The site on this Carrier domain-containing protein from Chromatiales poses a mixed chemical problem. Nonpolar side chains lie along a helix, close to acidic residues and a loop with exposed backbone, so a binder has to cover a greasy surface while compensating any polar groups it takes out of water.

Target sequence: MSEAADSVIFDDVRQTVISTLGLDVQSARLTADSPLLGALPELDSMGVVLLLTALEDHFDLVLSDDEIDSAWFETLGTLTLAIESRLPY

The binder is a nanobody of 121 residues, numbered sequentially along its chain rather than by an antibody convention.

Starting sequence: DVQLVESGGGLVQPGGSLRLSCAASGFTFSNYIMGWFRQAPGKEREFIGSIFANPGLTFYAVSEKGRFTISRDNSKNTLYLQMNSLRPEDTAVYYCAALPRRLPGGQYQYWGQGTLVTVSS

This is the structural model for those sequences.
């Protein structure tokens, strides 16, 4: 069973979330179980737009609007796994 | 030409319900995040909520307390706002707006002319 915290890209996704949303001391404690949507006031409609753009830029991805799902943003771990599953092998 | 046309406004009693529609044309509707805003007389424009192309991803202003539901029908290029338990404070002109996800700056690009909602006994 693969855990999101063991993902090769976890630290990159975490740092992208932190830098994009302008998080501070709380960002030092984000783990794969940390909730995102609904828990981070910075992650509102605009925050999601900015984060998706930053993730596309960082990982050289194109995420179609149809595939973006609220489930991706439940935790940092779910976001990491969603991005990892869309990376080229 | 891009157009957003709101409809469904009118006079409703406190506690009533109203459904607003926003008909979109001139752009690929399914590529845009859609939002609802309102402006009461003498007040600044207020964000109500937004909905992504995937309708399971919606956002509401904290002040709404679950009374409003945003939905969209991409096959009809139409955005909806269901308003329940209406109060006199909801009296405002309601606007729909469109935001392309990848436009830098994240500002809503297109706006409708608005539809008036009056909540009064």
């Amino acid at each position: 069973m693969s855990e999101a915290a063991d993902s090769v890209i976890f630290d990159d996704v975490r740092q992208t979330v932190i830098s994009t949303l302008g998080l501070d001391v709380q960002s030092a404690r984000l783990t794969a179980d940390s909730p995102l949507l609904g828990a981070l006031p910075e992650l509102d409609s605009m925050g999601v737009v900015l984060l998706l753009t930053a993730l596309e830029d960082h990982f050289d991805l194109v995420l179609s609007d149809d595939e973006i799902d609220s489930a991706w943003f439940e935790t940092l771990g779910t976001l990491t796994l969603a991005i990892e599953s869309r990376l080229p092998y | 030409d891009v157009q957003l046309v709101e409809s469904g406004g009118g006079l409703v009693q406190p506690g009533g319900s109203l459904r607003l529609s926003c008909a979109a044309s001139g752009f690929t509707f399914s590529n845009y995040i859609m939002g609802w805003f309102r402006q009461a007389p003498g007040k600044e424009r207020e964000f109500i909520g937004s909905i992504f192309a995937n309708p399971g991803l919606t956002f509401y202003a904290v002040s709404e307390k679950g009374r409003f539901t945003i939905s969209r029908d991409n096959s009809k290029n139409t955005l909806y706002l269901q308003m329940n338990s209406l109060r006199p404070e909801d009296t405002a002109v309601y606007y729909c707006a469109a935001l392309p996800r990848r436009l830098p700056g994240g500002q809503y690009q297109y706006w409708g002319q608005g539809t008036l909602v009056t909540v009064s006994s």

All structures and effects on binding described here are computed, and none is measured in a laboratory. Each step modifies the baseline, meaning the best design so far, and is compared with it.

In step 1, Arg102Val is predicted to underperform the baseline by a wide margin. The binder's Arg102, in CDR3, forms a salt bridge with target Glu56 and a hydrogen bond to the backbone of target Leu63. Valine can supply neither, which may be why the variant cannot be placed reliably on the target.

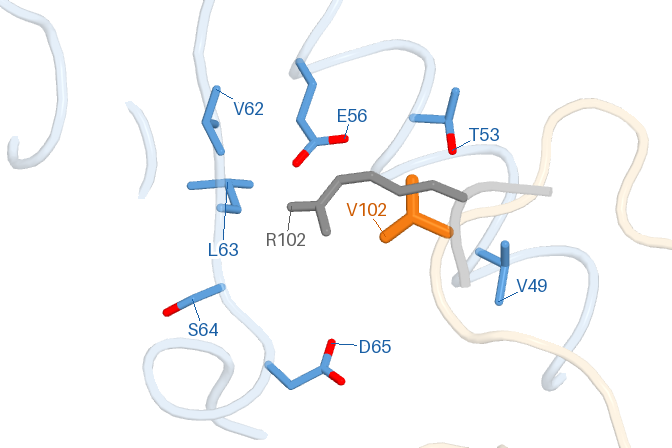
Arg102Val is shown with the old side chain in gray, the new one in orange, and target residues, including Glu56 and Leu63, in blue. Only one of the repeated predictions is pictured each time, with dashes for its possible hydrogen bonds; the text follows the consensus of the predictions, so the two can differ.

Asn54Arg, in step 2, leaves the nanobody a much weaker predicted binder. The CDR2 asparagine hydrogen-bonds to the backbone of target Ile68, whereas the arginine variant has no dependable binding geometry. Despite the acidic target residues nearby, arginine is probably too long for this close approach to the backbone.

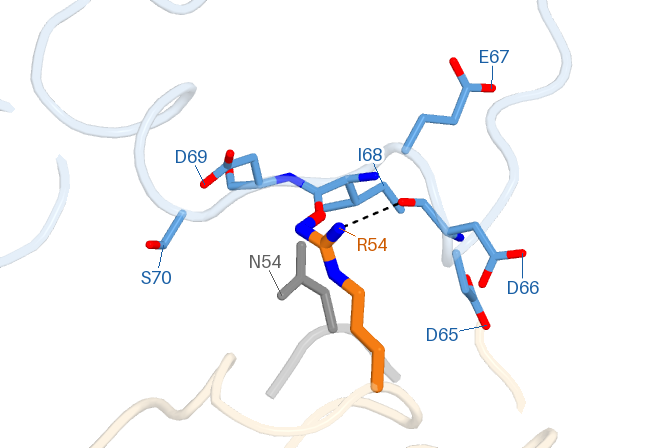
Asn54Arg is shown beside the target segment from Asp65 to Ser70.

In step 3, Gly56Ser is computed to be favorable for binding. Glycine at this CDR2 position only grazes target Ser70, while serine hydrogen-bonds to target Asp69 and the Ser70 backbone. A small hydroxyl side chain appears well suited to this polar edge, and Ser56 joins the baseline.

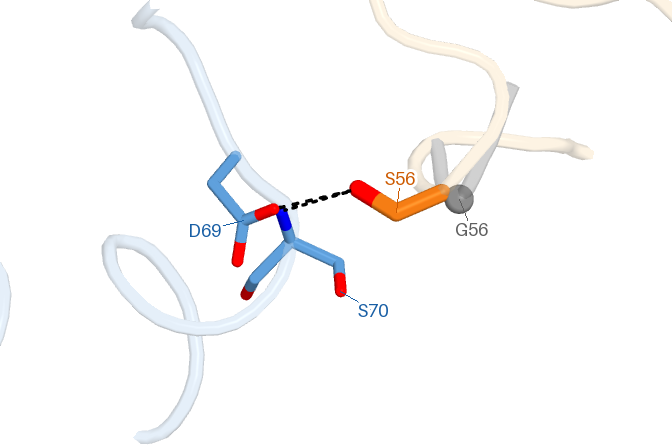
Gly56Ser is shown with target Asp69 and Ser70.

Modeling suggests that, with Leu57Phe and Leu99Gly in step 4, the binder roughly retains its affinity. In CDR2, Leu57 rests against target Ser70, and phenylalanine extends that contact to Leu37, Val48, Ile68, Asp69 and Phe73. However, binder Ser56 loses both hydrogen bonds, and glycine at CDR3 position 99 gives up a light contact with target Met46 and Val49. Gains and losses may cancel, and neither change is kept.

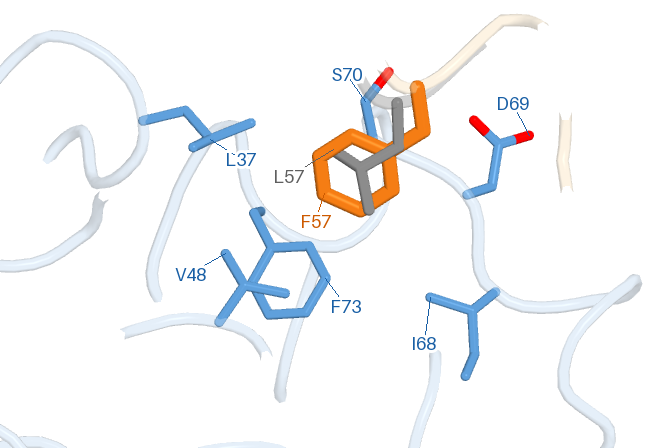
Leu57Phe is shown among target Leu37, Val48, Ile68, Asp69, Ser70 and Phe73.

The step 5 variant, Ser56Gly with Arg102Gly, is predicted to be strongly affinity-reducing and yields no trustworthy complex. It removes both the serine that bonds to target Asp69 and Ser70 and the arginine that pairs with target Glu56. Both losses plausibly contribute, but this step cannot apportion them.

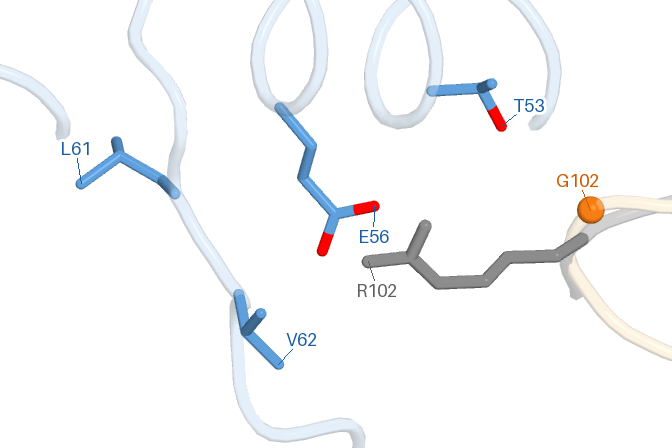
Arg102Gly is shown near target Thr53 and Glu56, with the variant laid onto the earlier design's pose.

In step 6, Leu99Phe falls far below the baseline in predicted binding. Leucine only brushes target Met46 and Val49, and a larger nonpolar group might seem a natural partner for them. The variant has no reliable placement, however, and the contacts do not explain why.

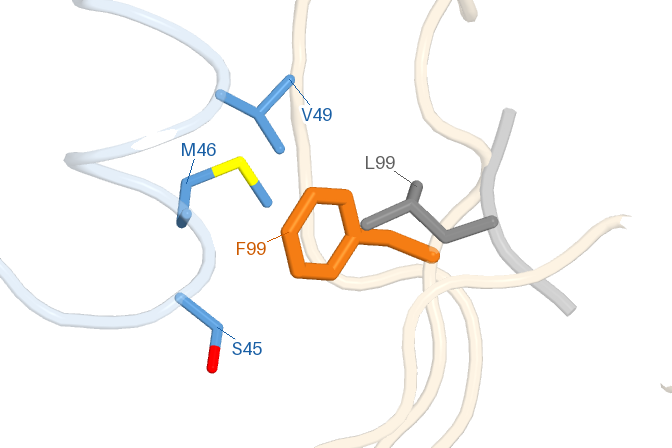
Leu99Phe is shown with target Ser45, Met46 and Val49.

Arg102Gly alone, in step 7, makes the nanobody a far weaker predicted binder, with its position on the target uncertain. Glycine cannot form the salt bridge to target Glu56. Because binder Ser56 remains, losing the arginine is enough to cause a large drop like that in step 5.

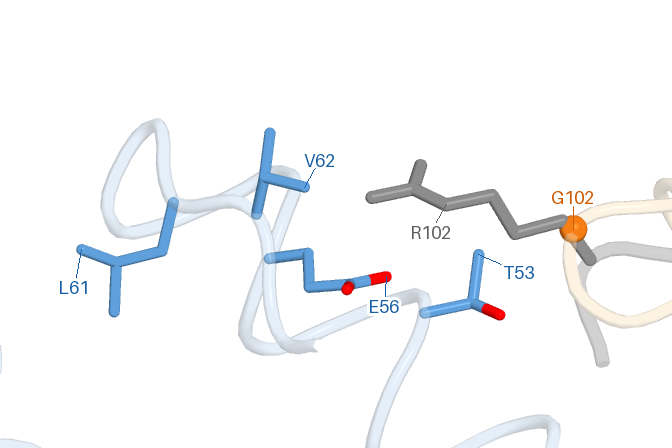
Arg102Gly is shown with target Thr53, Glu56, Leu61 and Val62.

In step 8, Arg101Leu with Arg102Glu is computed to be highly unfavorable, and no credible complex emerges. The binder's Arg101 forms salt bridges with target Glu56 and Asp65, bonds to the Leu63 backbone and lies against Ile68, while its neighbor Arg102 also pairs with Glu56. Removing both positive charges and adding a negative one probably turns attraction into repulsion.

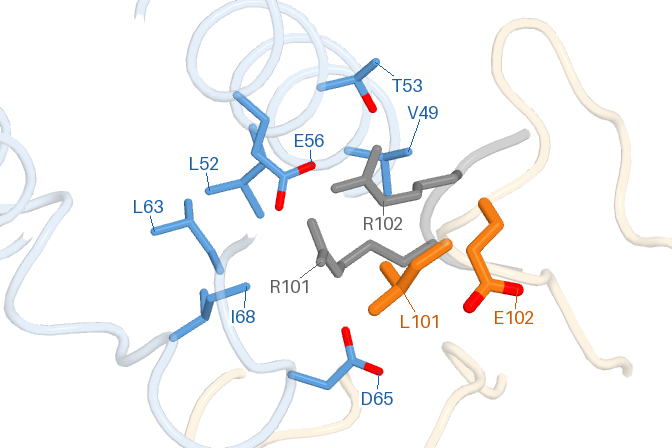
Arg101Leu and Arg102Glu are shown near target Glu56, Leu63 and Asp65, with the variant overlaid on the earlier design's pose.

Modeling suggests that, upon Leu99Phe and Pro100Asn in step 9, the binder gains affinity. Phe99 now sits against target Met46 and Val49, which leucine hardly reaches, although binder Arg101 loses its contact with target Ile68. Neither residue at position 100 holds a steady contact, yet Pro100Asn is the only difference from step 6. Replacing the rigid proline may let CDR3 accommodate the ring. Both changes enter the baseline.

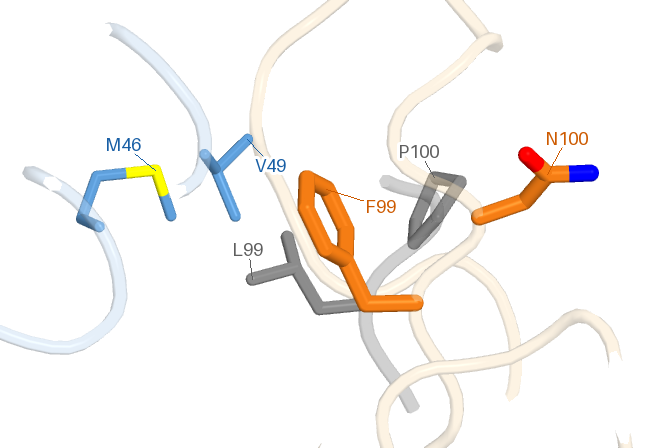
Leu99Phe and Pro100Asn are shown with target Met46 and Val49.

The step 10 variant, Ile33Thr with Ala53Leu, is predicted to be sharply affinity-reducing and lacks a well-defined binding mode. In the baseline, Ile33 of CDR1 skims target Val49, and Ala53 of CDR2 lies against target Asp65. Leucine may crowd that aspartate, or threonine may weaken the nonpolar surface, and the two effects are not separated.

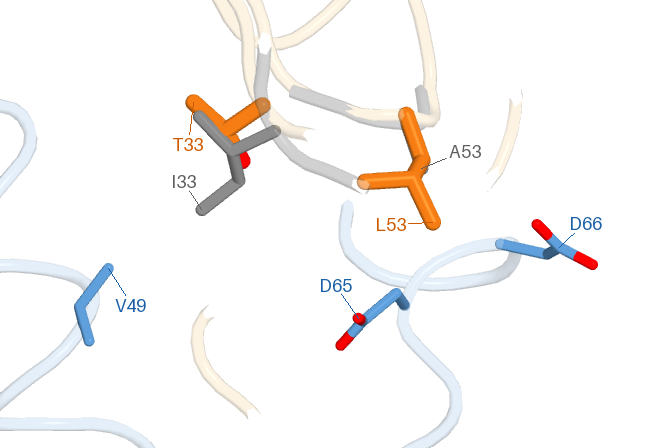
Ala53Leu and Ile33Thr are shown with target Val49, Asp65 and Asp66.

In step 11, Asn54Ser approximately matches the baseline in predicted binding. Serine keeps the hydrogen bond to the backbone of target Ile68 and trades packing against that residue for a hydrogen bond to Asp69. Together with step 2, this suggests that the position suits a short polar side chain. The baseline retains Asn54.

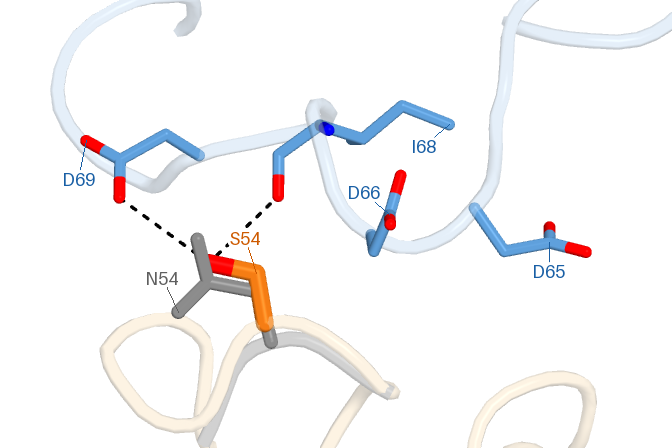
Asn54Ser is shown with target Asp65, Asp66, Ile68 and Asp69.

Leu103Tyr and Gly106Leu, in step 12, leave the nanobody a stronger predicted binder. Within CDR3, position 103 has no consistent target contact before or after. Gly106 scarcely meets target Met46, whereas leucine covers both Met46 and Leu50, and binder Tyr108 also settles against Met46. Fuller burial of this nonpolar helix face is a likely explanation, although neither change is tested alone. Both are carried forward.

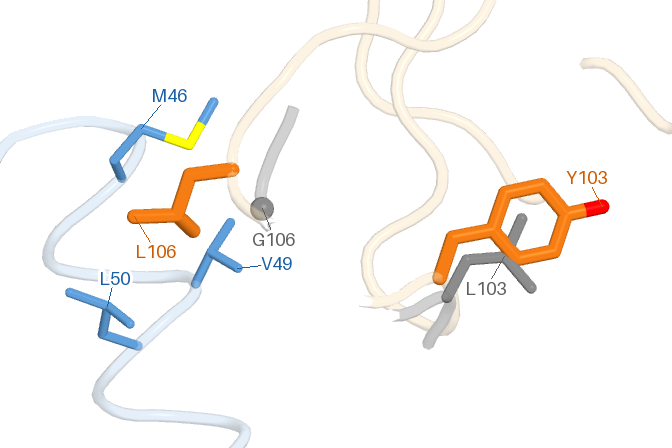
Gly106Leu and Leu103Tyr are shown with target Met46, Val49 and Leu50.

In step 13, Ala53Arg with Gln107Glu is computed to be very unfavorable, leaving the complex unresolved. Arginine could in principle pair with target Asp65, but it may not fit where alanine sits so close, as suspected for leucine in step 10. Binder Gln107 makes no steady target contact, though a new negative charge in CDR3 could also disfavor this acidic site.

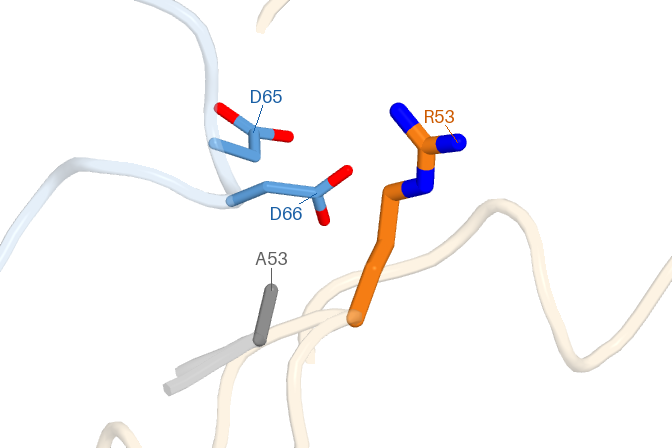
Ala53Arg is shown with target Asp65 and Asp66.

Modeling suggests that, upon Arg101His in step 14, the binder loses considerable affinity. In this baseline, arginine lies against target Val49 and Leu52, forms salt bridges with Glu56 and Asp65, and bonds to the Leu63 backbone. Histidine manages only the Val49 contact and a hydrogen bond to Asp65, presumably because it is shorter and mostly uncharged. A new salt bridge from binder Arg102 to target Asp65 does not compensate.

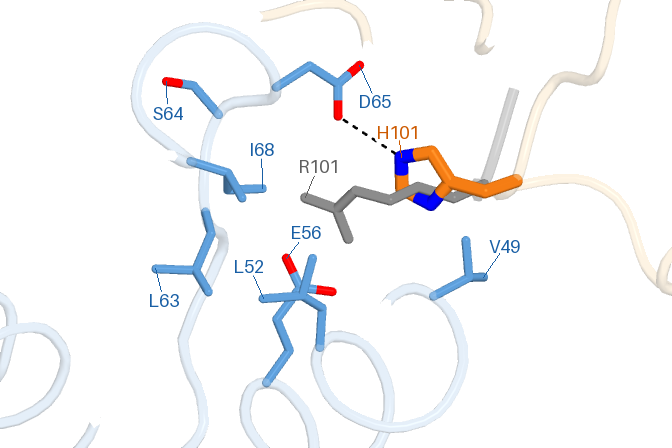
Arg101His is shown among target Val49, Leu52, Glu56, Leu63 and Asp65.

The step 15 variant, Leu57Phe with Arg101Lys, is predicted to be strongly affinity-reducing. Lysine keeps both salt bridges and touches target Val49 and Ile68, but loses Leu52 and the Leu63 backbone bond. Binder Phe57 spreads over the same target residues as in step 4, Ser56 loses its bond to target Asp69, and binder Leu106 gains contact with target Val49. Charge alone may be insufficient at position 101, although Phe57 could share responsibility.

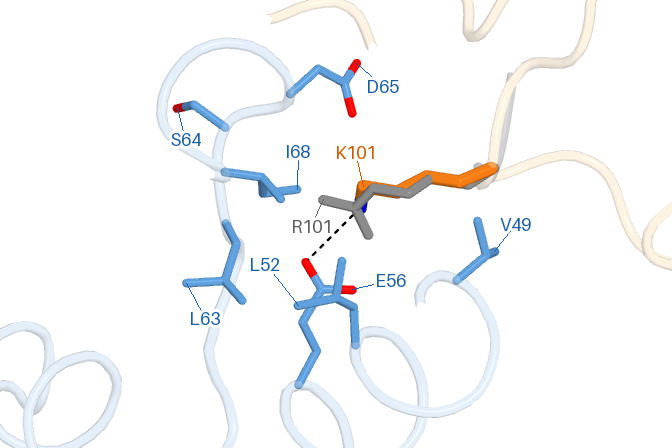
Arg101Lys is shown among target Val49, Glu56, Leu63, Asp65 and Ile68.

In step 16, Ala53Gly with Phe99Leu is predicted to underperform the baseline. Glycine gives up the contact with target Asp65, and leucine reaches target Met46 but not Val49. Binder Tyr108 also loses its contact with Met46. Thinner packing at either position could account for the decline.

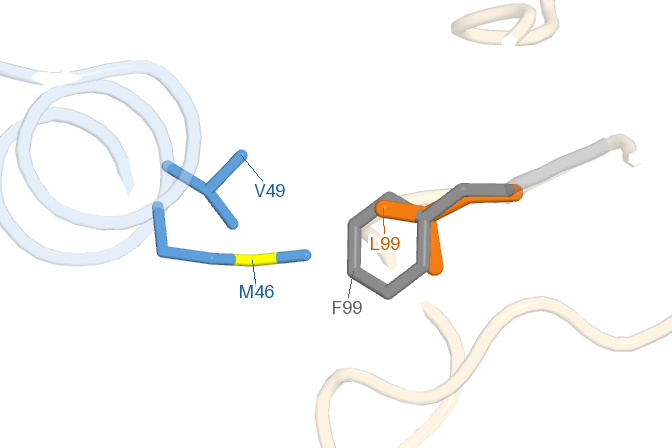
Phe99Leu is shown with target Met46 and Val49.

The best design overall is that of step 12, which carries Gly56Ser, Leu99Phe, Pro100Asn, Leu103Tyr and Gly106Leu. It is predicted to bind far better than the starting design, and its interface is modeled with confidence.

Final sequence: DVQLVESGGGLVQPGGSLRLSCAASGFTFSNYIMGWFRQAPGKEREFIGSIFANPSLTFYAVSEKGRFTISRDNSKNTLYLQMNSLRPEDTAVYYCAAFNRRYPGLQYQYWGQGTLVTVSS

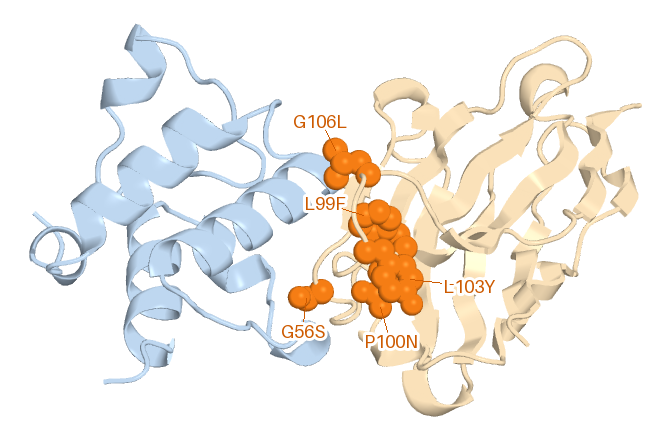
The whole final complex is shown with the target in pale blue, the binder in pale orange, and side chains that differ from the start as orange spheres.

Against this target, the predictions favor arginine at binder positions 101 and 102, which between them engage target Glu56, Asp65 and the Leu63 backbone. They also favor large nonpolar side chains over the target helix. Binder Phe99, Leu106 and Tyr108 cover the face formed by Met46, Val49 and Leu50, with Phe99 accompanied by Asn100 and Leu106 by Tyr103. Binder Phe52 and Phe59 pack around target Val48, and binder Ser50 bonds to target Ser45, although these positions are never varied.

Along the target stretch from Asp65 to Ser70, the predictions favor compact CDR2 residues: alanine at 53, asparagine or serine at 54, and serine at 56, with leucine sufficient at 57. They disfavor replacing either arginine, placing arginine at 54, or combining Phe99 with Pro100. Bulk at 53 and added negative charge in CDR3 also appear unfavorable, though that evidence comes only from paired changes.